The starting design was an antibody Fv modelled against a bacterial DUF2283 domain-containing protein, with its CDR-H3 lying across the target's strands and its light chain facing a basic patch.

Starting design: VH: QVQLVQSGAEVKKPGSSVKVSCKASGYTSGNPSIHWVRQAPGQGLEWMGEIKLGKGRADYNQRFKGRVTITADESTSTAYMELSSLRSEDTAVYYCARILGIASLVPDIWGQGTLVTVSS VL: DIVMTQTPLSLSVTPGQPASISCRSSQSVVDSSGDNLLHWYLQKPGQSPQLLIYEASNRDSGVPDRFSGSGSGTDFTLKISRVEAEDVGVYYCMQYVQKPPTFGQGTKLEIK

Target: MKFTYDPEADAAYFRLSKTRPQAAVEVREGVILHVTEHDKIVGIEILDAKSRLPIPALMKSPVADGAHSH

Computed backbone of the complex, before any changes:
Amino acid sequence: MKFTYDPEADAAYFRLSKTRPQAAVEVREGVILHVTEHDKIVGIEILDAKSRLPIPALMKSPVADGAHSH
Amino acid sequence: QVQLVQSGAEVKKPGSSVKVSCKASGYTSGNPSIHWVRQAPGQGLEWMGEIKLGKGRADYNQRFKGRVTITADESTSTAYMELSSLRSEDTAVYYCARILGIASLVPDIWGQGTLVTVSS
Amino acid sequence: DIVMTQTPLSLSVTPGQPASISCRSSQSVVDSSGDNLLHWYLQKPGQSPQLLIYEASNRDSGVPDRFSGSGSGTDFTLKISRVEAEDVGVYYCMQYVQKPPTFGQGTKLEIK
């Protein structure tokens, strides 16, 4: 599992699989599931992430991959 | 199923501008970006820039030095790329491509391409 | 900018025979978590690029298993175990470990 945080977008991503998602589905405001064609969940994207998640702690976790600037 | 549909081919004179559209249809995603890549005839692929649809922020390849402007209309899920001060070497097919989310740095869905021909 | 260098620039292959394309980057394309942010595309004649391999070695959905990617750091290879007529086109490697994302020059594959 790999965690990524984008500070410009204030968005976090939990990568659950190396399988590339086909689609993204918002199941609650700011909670987005990345899914394959068979609705297998391969990632979770969280918007407004700084107010919802312990970003500093997650960035120090063994699953963290730091922020990507795009 | 997401598709990217681009506007039609254009013929332009040197010194003018062109604006190409790229409409995303199908599933909406939380924080996708639309990237612009061009290909001159018989040549390779050159990244021009991107825009994040959720935030509206664009980033550009320095090579174009302010000649390119990328914008988006979130209500229509449409991105636009405008290239100004056109020269003959800007003759190319212009593609848009999607990157889904912040964790994927892989352009996975590409538009059909828009041929822009710059000639006198 | 990270320069991506492909070899060869052109291949002519008998159907059923293997093909191999090298991609070398001027800098490492490994991100902070150890992932190789190197991708392979096929552009068939008259078409837009289509993703084949992402992150060096993962086949995209629907890509035949005769395609495989390998390598790490700065040196990557795309292999086609048995070339078919539908594999004709130009192959590109691409990095997006840093901006600007950059592509190799392309390798044109033809059937002889």

Binder residues carry H: or L: for the heavy or light chain, and target residues have no prefix. Numbering is sequential along each chain and follows no antibody scheme.

In CDR-H3, H:L100 rested on P21 and A23, while H:I102 covered T4, D6, A11, A12 and Y13. The target's R20 lay against L:L51 and L:Y54 and formed salt bridges with H:D108 and L:D60. Nearby, L:D31, L:D35 and L:E55 met the charges of K2, R15 and K18, and CDR-H2 reached E8 and A9. All structures and outcomes here were computed, and none was confirmed by experiment.

## Design 1: H:A103G

H:A103, whose methyl group leaned on Y13, became glycine. The result was superior to the start by the score, and the change was kept. Glycine only grazed Y13, and H:I102 lost T4, so the contacts did not explain the gain. The loop may have benefited from extra room or backbone freedom.

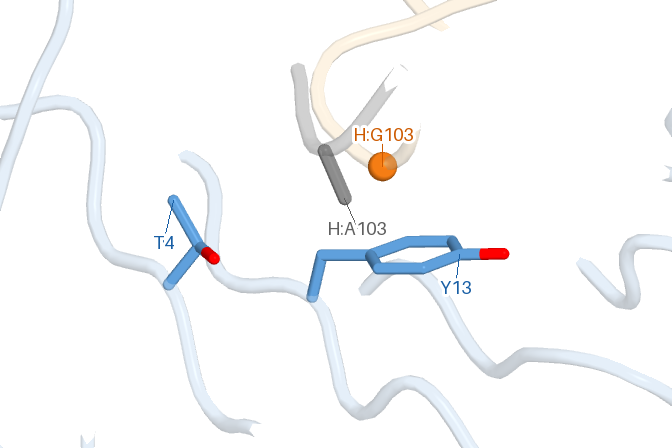
H:A103G beside T4 and Y13, with the old side chain in gray, the new one in orange and target residues in blue. Here and below, any dashes link polar atoms that lie close in one sampled model; the text follows the consensus of the predictions, so the two can differ.

## Design 2: H:I102K

Lysine replaced H:I102, which lay over D6, A11, A12 and Y13. This was predicted to destabilize the complex relative to the best design so far, so isoleucine stayed. The lysine formed a salt bridge with D6 but gave up the rest of the patch. An ion pair probably could not repay the lost nonpolar packing.

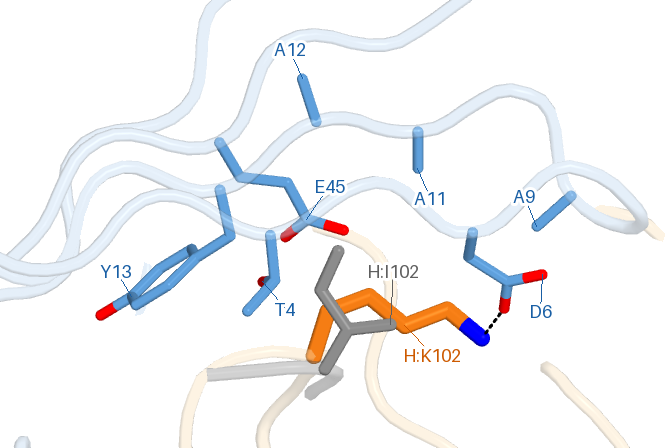
H:I102K with D6, A11, A12 and Y13 among the surrounding target residues.

## Design 3: H:G30E

H:G30 in CDR-H1, which brushed I32 and E45, was changed to glutamate. The design was expected to be a weaker binder and was dropped. Although the new side chain reached I32, it also brought its negative charge close to E26. Repulsion was a likely cost, as were the accompanying losses of the H:K52 salt bridge to D6 and the H:L100 contact with target H34.

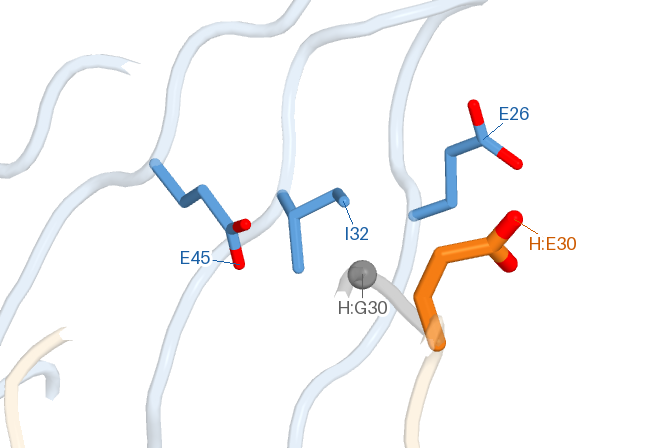
H:G30E near E26, I32 and E45.

## Design 4: H:R57N

Asparagine took the place of H:R57, the salt-bridge partner of E8. By the score, this was level with the best design so far, which kept its arginine. The shorter, neutral side chain hardly reached E8. That bridge apparently contributed little, as is common for ion pairs exposed to water.

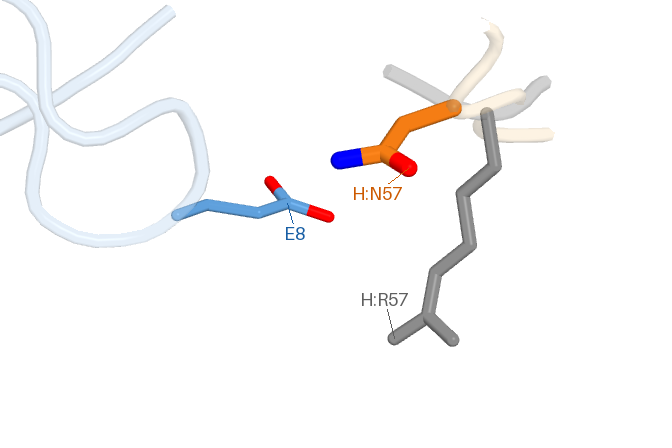
H:R57N and the target's E8.

## Design 5: H:D108N

H:D108 sat against R20 and paired with its charge. Changing it to asparagine, similar in shape but neutral, gave a design inferior by the score, and it was set aside. The predicted placement was too uncertain for new contacts to be read. Loss of the charge pairing was a plausible cause, though no reliable structure supported it.

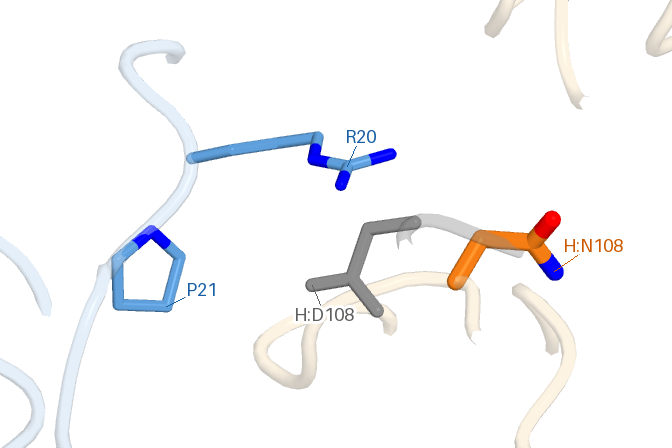
H:D108N shown with R20 and P21.

## Design 6: H:D108Y

The same aspartate partner of R20 was next changed to tyrosine. A weaker binder was expected, and aspartate was retained. Tyrosine still lay against R20 but could not form the salt bridge. H:V106 also lost touch with R20, while an unfavorable approach between H:R98 and R20 disappeared. Together, the two replacements suggested that this position needed a negative charge and that contact alone was insufficient.

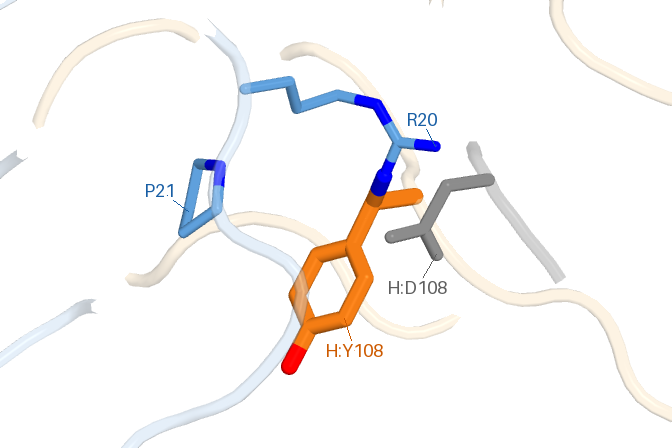
H:D108Y next to R20 and P21.

## Design 7: H:L100P

Proline was substituted for H:L100, which nestled among P21, A23 and target H34. The change was predicted to destabilize the complex and was not kept. Proline held no consistent contact with the target. Its ring probably lacked the reach of leucine, and its restricted backbone may also have bent CDR-H3 unfavorably.

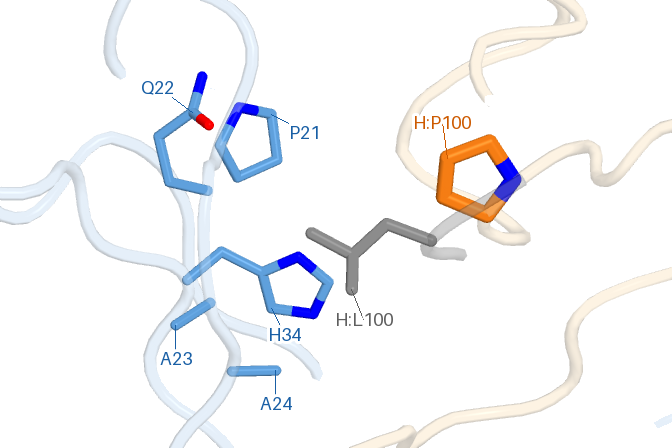
H:L100P with target residues P21 through A24 and H34.

## Design 8: H:S104F

H:S104, which had no regular partner on the target, became phenylalanine. This design was expected to be a stronger binder and became the best design so far, now carrying H:A103G and H:S104F.

The ring spread across R15, K18, T19, R20 and P21. The H:G103 backbone gained a hydrogen bond to R15 and H:I102 recovered T4, although L:D35 lost its bridge to R15 and H:V106 left R20. Lysine and arginine have long hydrocarbon stems, so even this basic stretch offered nonpolar surface, and covering it likely drove the gain.

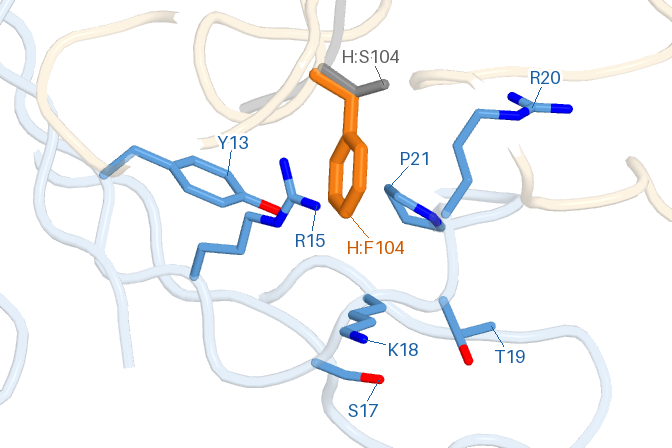
H:S104F alongside Y13, R15 and the loop from S17 to P21.

## Design 9: H:T28I

H:T28, in glancing contact with A24, was changed to isoleucine. Predicted stability was essentially unchanged, and threonine stayed. Isoleucine found no lasting partner, and a hydrogen bond that appeared elsewhere, between L:S61 and E37, brought no evident benefit. The position seemed too peripheral for a more hydrophobic side chain to matter.

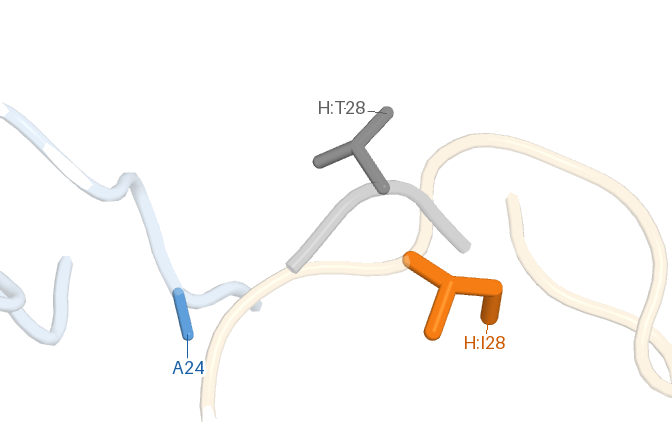
H:T28I and the target's A24.

## Design 10: H:L100D

Aspartate replaced the leucine at H:100 that contacted P21, A23 and target H34. By the score, the design was far inferior to the best design so far, and it was discarded. Aspartate made no sustained contact, and the binder shifted. CDR-H1 picked up contacts with A24, E45 and D6, while H:I102 lost T4 and D6 and H:K55 lost A9. The cost of stripping water from a carboxylate at a largely nonpolar site probably prompted the move.

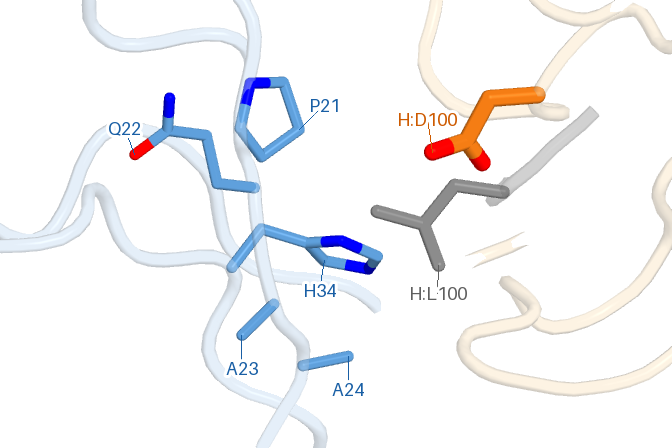
H:L100D shown with target residues P21 through A24 and H34.

## Design 11: H:L100P with H:F104

The proline change was repeated with H:F104 present, again removing the leucine from P21, A23 and target H34. It was again expected to give a weaker binder, so leucine remained. Proline failed to engage the target, H:F104 slipped off K18 and T19, and H:G103 lost its hydrogen bond to R15. Beyond its own packing, the leucine seemed to help position the rest of the loop.

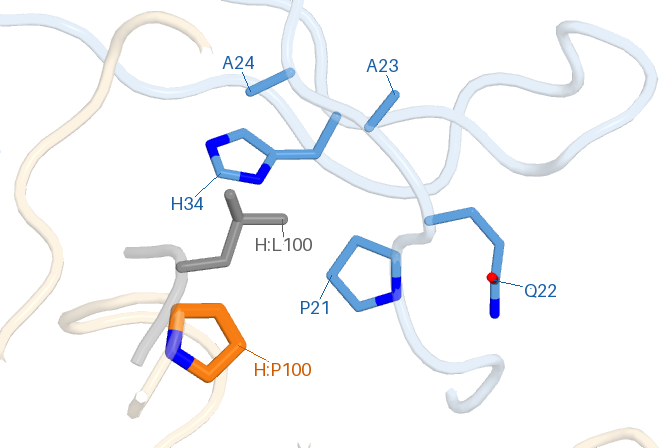
H:L100P in the neighborhood of target P21, A23 and H34.

## Design 12: H:G103L

H:G103, hydrogen bonded to R15 through its backbone, became leucine. This was predicted to destabilize the complex greatly and was rejected. Leucine kept the hydrogen bond and added contacts with Y13, F14 and R15, but neighboring H:I102 lost D6 and A12. With glycine favored over both alanine and leucine, the likely explanation was that bulk here kept the loop from seating well, even when it touched more of the target.

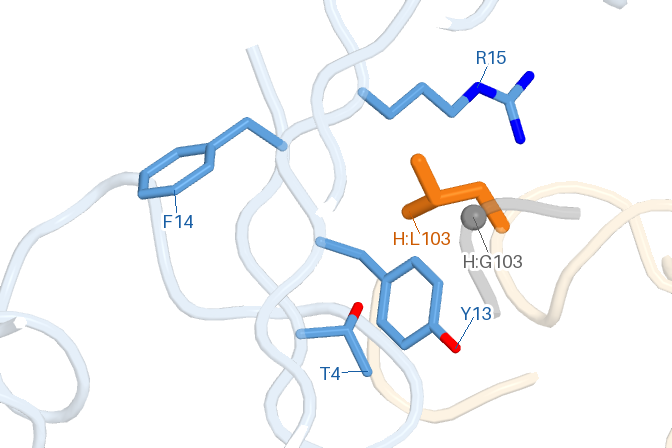
H:G103L with T4, Y13, F14 and R15.

## Design 13: H:G101R

Arginine was placed at H:G101, which only skimmed target H34 and E45. A much weaker binder was expected, and glycine was retained. Arginine formed a salt bridge with D6, but H:G103 lost its bond to R15, H:F104 left T19 and L:L51 left R20. Accommodating so large a side chain probably disturbed the fit across both chains.

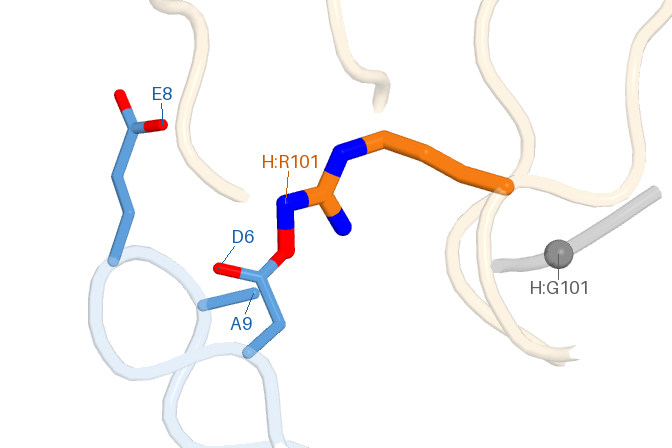
H:G101R near D6, E8 and A9, with the old binder superimposed on the new pose.

## Design 14: H:G54Y

H:G54 in CDR-H2 made no persistent contact and was changed to tyrosine. The change was predicted to stabilize the complex, and it joined H:A103G and H:S104F in the best design so far. Tyrosine rested on L47 and hydrogen bonded to D48. Elsewhere, H:I102 traded A12 for Y5, and H:K55 left A9. The gain likely came from extending the interface, with a ring suited to the leucine and a hydroxyl suited to the acid.

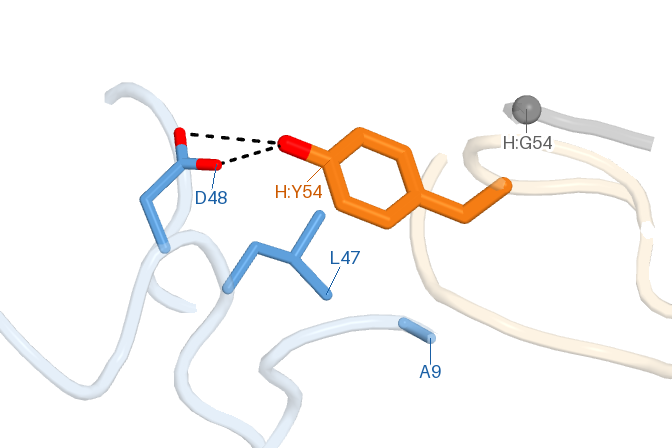
H:G54Y with A9, L47 and D48.

## Design 15: H:Y54R

That tyrosine, in contact with L47 and D48, was then changed to arginine. The score favored neither design, and tyrosine stayed. Arginine still lay along L47 and formed a salt bridge with E26. CDR-H1 contacts rearranged, and H:K55 lost a bridge to D48. Either side chain could apparently do the job of covering L47 while offering a polar end to a nearby acid.

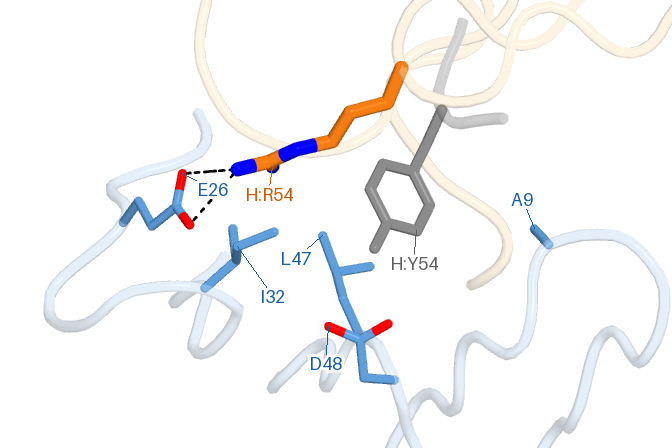
H:Y54R among E26, I32, L47 and D48.

## Design 16: H:F104I

Isoleucine replaced H:F104, which spanned R15 and the loop from K18 to P21. The design was inferior by the score, so phenylalanine was kept. Isoleucine reached only R15 and R20, and the H:G103 hydrogen bond to R15 disappeared. Since serine had also trailed phenylalanine, the site seemed to reward a broad, flat ring beyond hydrophobicity alone.

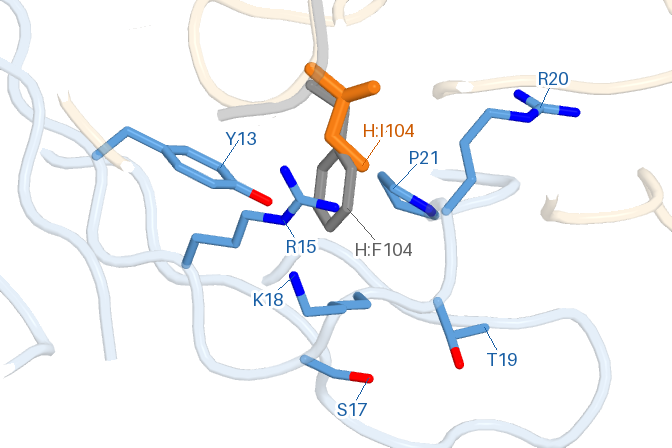
H:F104I beside Y13, R15 and residues S17 through P21.

## Design 17: L:S32Q

L:S32 in CDR-L1, which lightly brushed D65, G66 and A67, became glutamine. Binding was expected to be about as strong as before, and the change was not carried forward. Glutamine merely grazed V63, apparently exchanging marginal contacts near the target's C terminus for an equally marginal one.

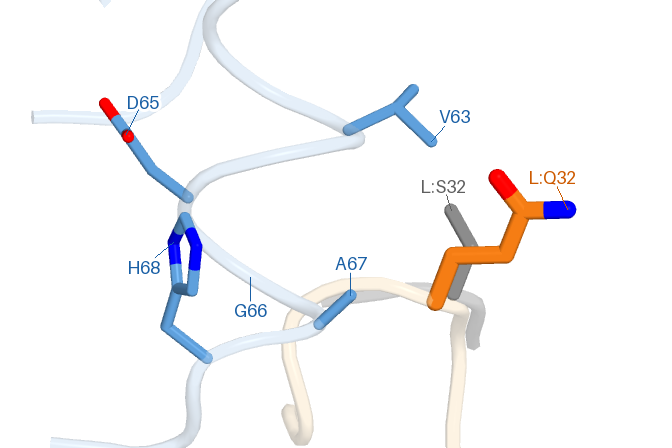
L:S32Q with V63 and target residues D65 through H68.

## Design 18: L:S32G

The same serine at the fringe of D65, G66 and A67 was changed to glycine. This was predicted neither to stabilize nor to destabilize the complex appreciably, and serine remained. Glycine stayed in faint contact with D65 and G66. As neither lengthening nor removing the side chain mattered, it probably contributed little.

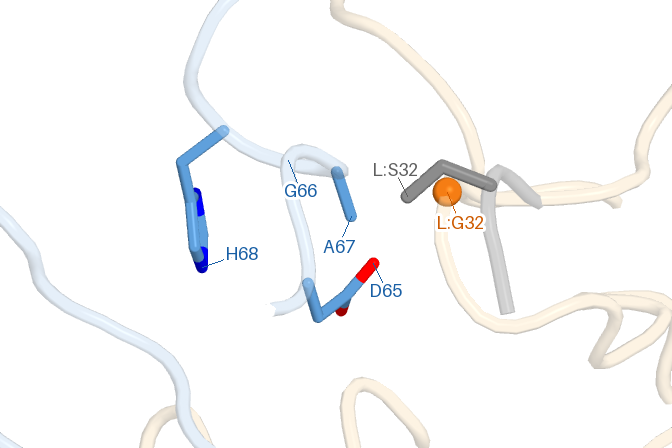
L:S32G near target residues D65 through H68.

## The final design and what the predictions favored

Design 14 was the best overall, carrying H:G54Y, H:A103G and H:S104F. It was far superior to the start by the score, and its interface was predicted with confidence.

Final design: VH: QVQLVQSGAEVKKPGSSVKVSCKASGYTSGNPSIHWVRQAPGQGLEWMGEIKLYKGRADYNQRFKGRVTITADESTSTAYMELSSLRSEDTAVYYCARILGIGFLVPDIWGQGTLVTVSS VL: DIVMTQTPLSLSVTPGQPASISCRSSQSVVDSSGDNLLHWYLQKPGQSPQLLIYEASNRDSGVPDRFSGSGSGTDFTLKISRVEAEDVGVYYCMQYVQKPPTFGQGTKLEIK

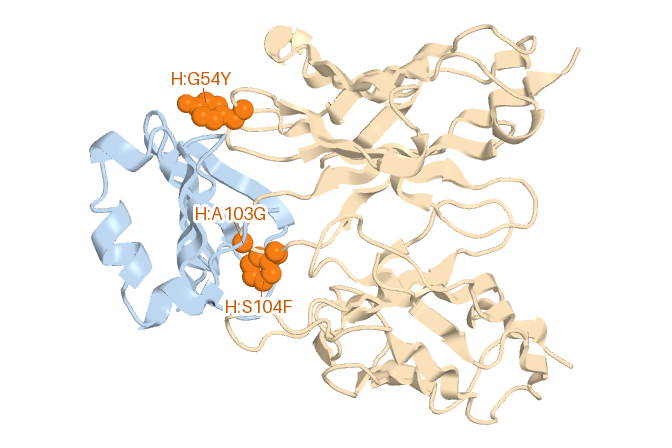
The whole final complex, with the target in pale blue, the binder in pale orange and side chains that differ from the start as orange spheres.

The predictions favored a CDR-H3 that alternated hydrophobic side chains with glycines: leucine at H:100 on P21, A23 and target H34, isoleucine at H:102 over the strands around D6 and Y13, and an aromatic ring at H:104 across R15 and K18 to P21. Glycines at H:101 and H:103 appeared to let all three settle together. R20 was best served by an acid at H:108, and L47 by a long side chain with a polar end at H:54, either tyrosine or arginine. Light-chain acids also paired with K2, R15 and R20, but they were never varied, so their worth was untested.

H:28, H:57 and L:32 tolerated the changes tried. The predictions argued against charge at H:100 or H:102, proline at H:100, bulk at H:101 or H:103, a neutral residue at H:108, and an acid at H:30 near E26. On this target, they favored preserving the close fit of CDR-H3 over adding a salt bridge at its expense.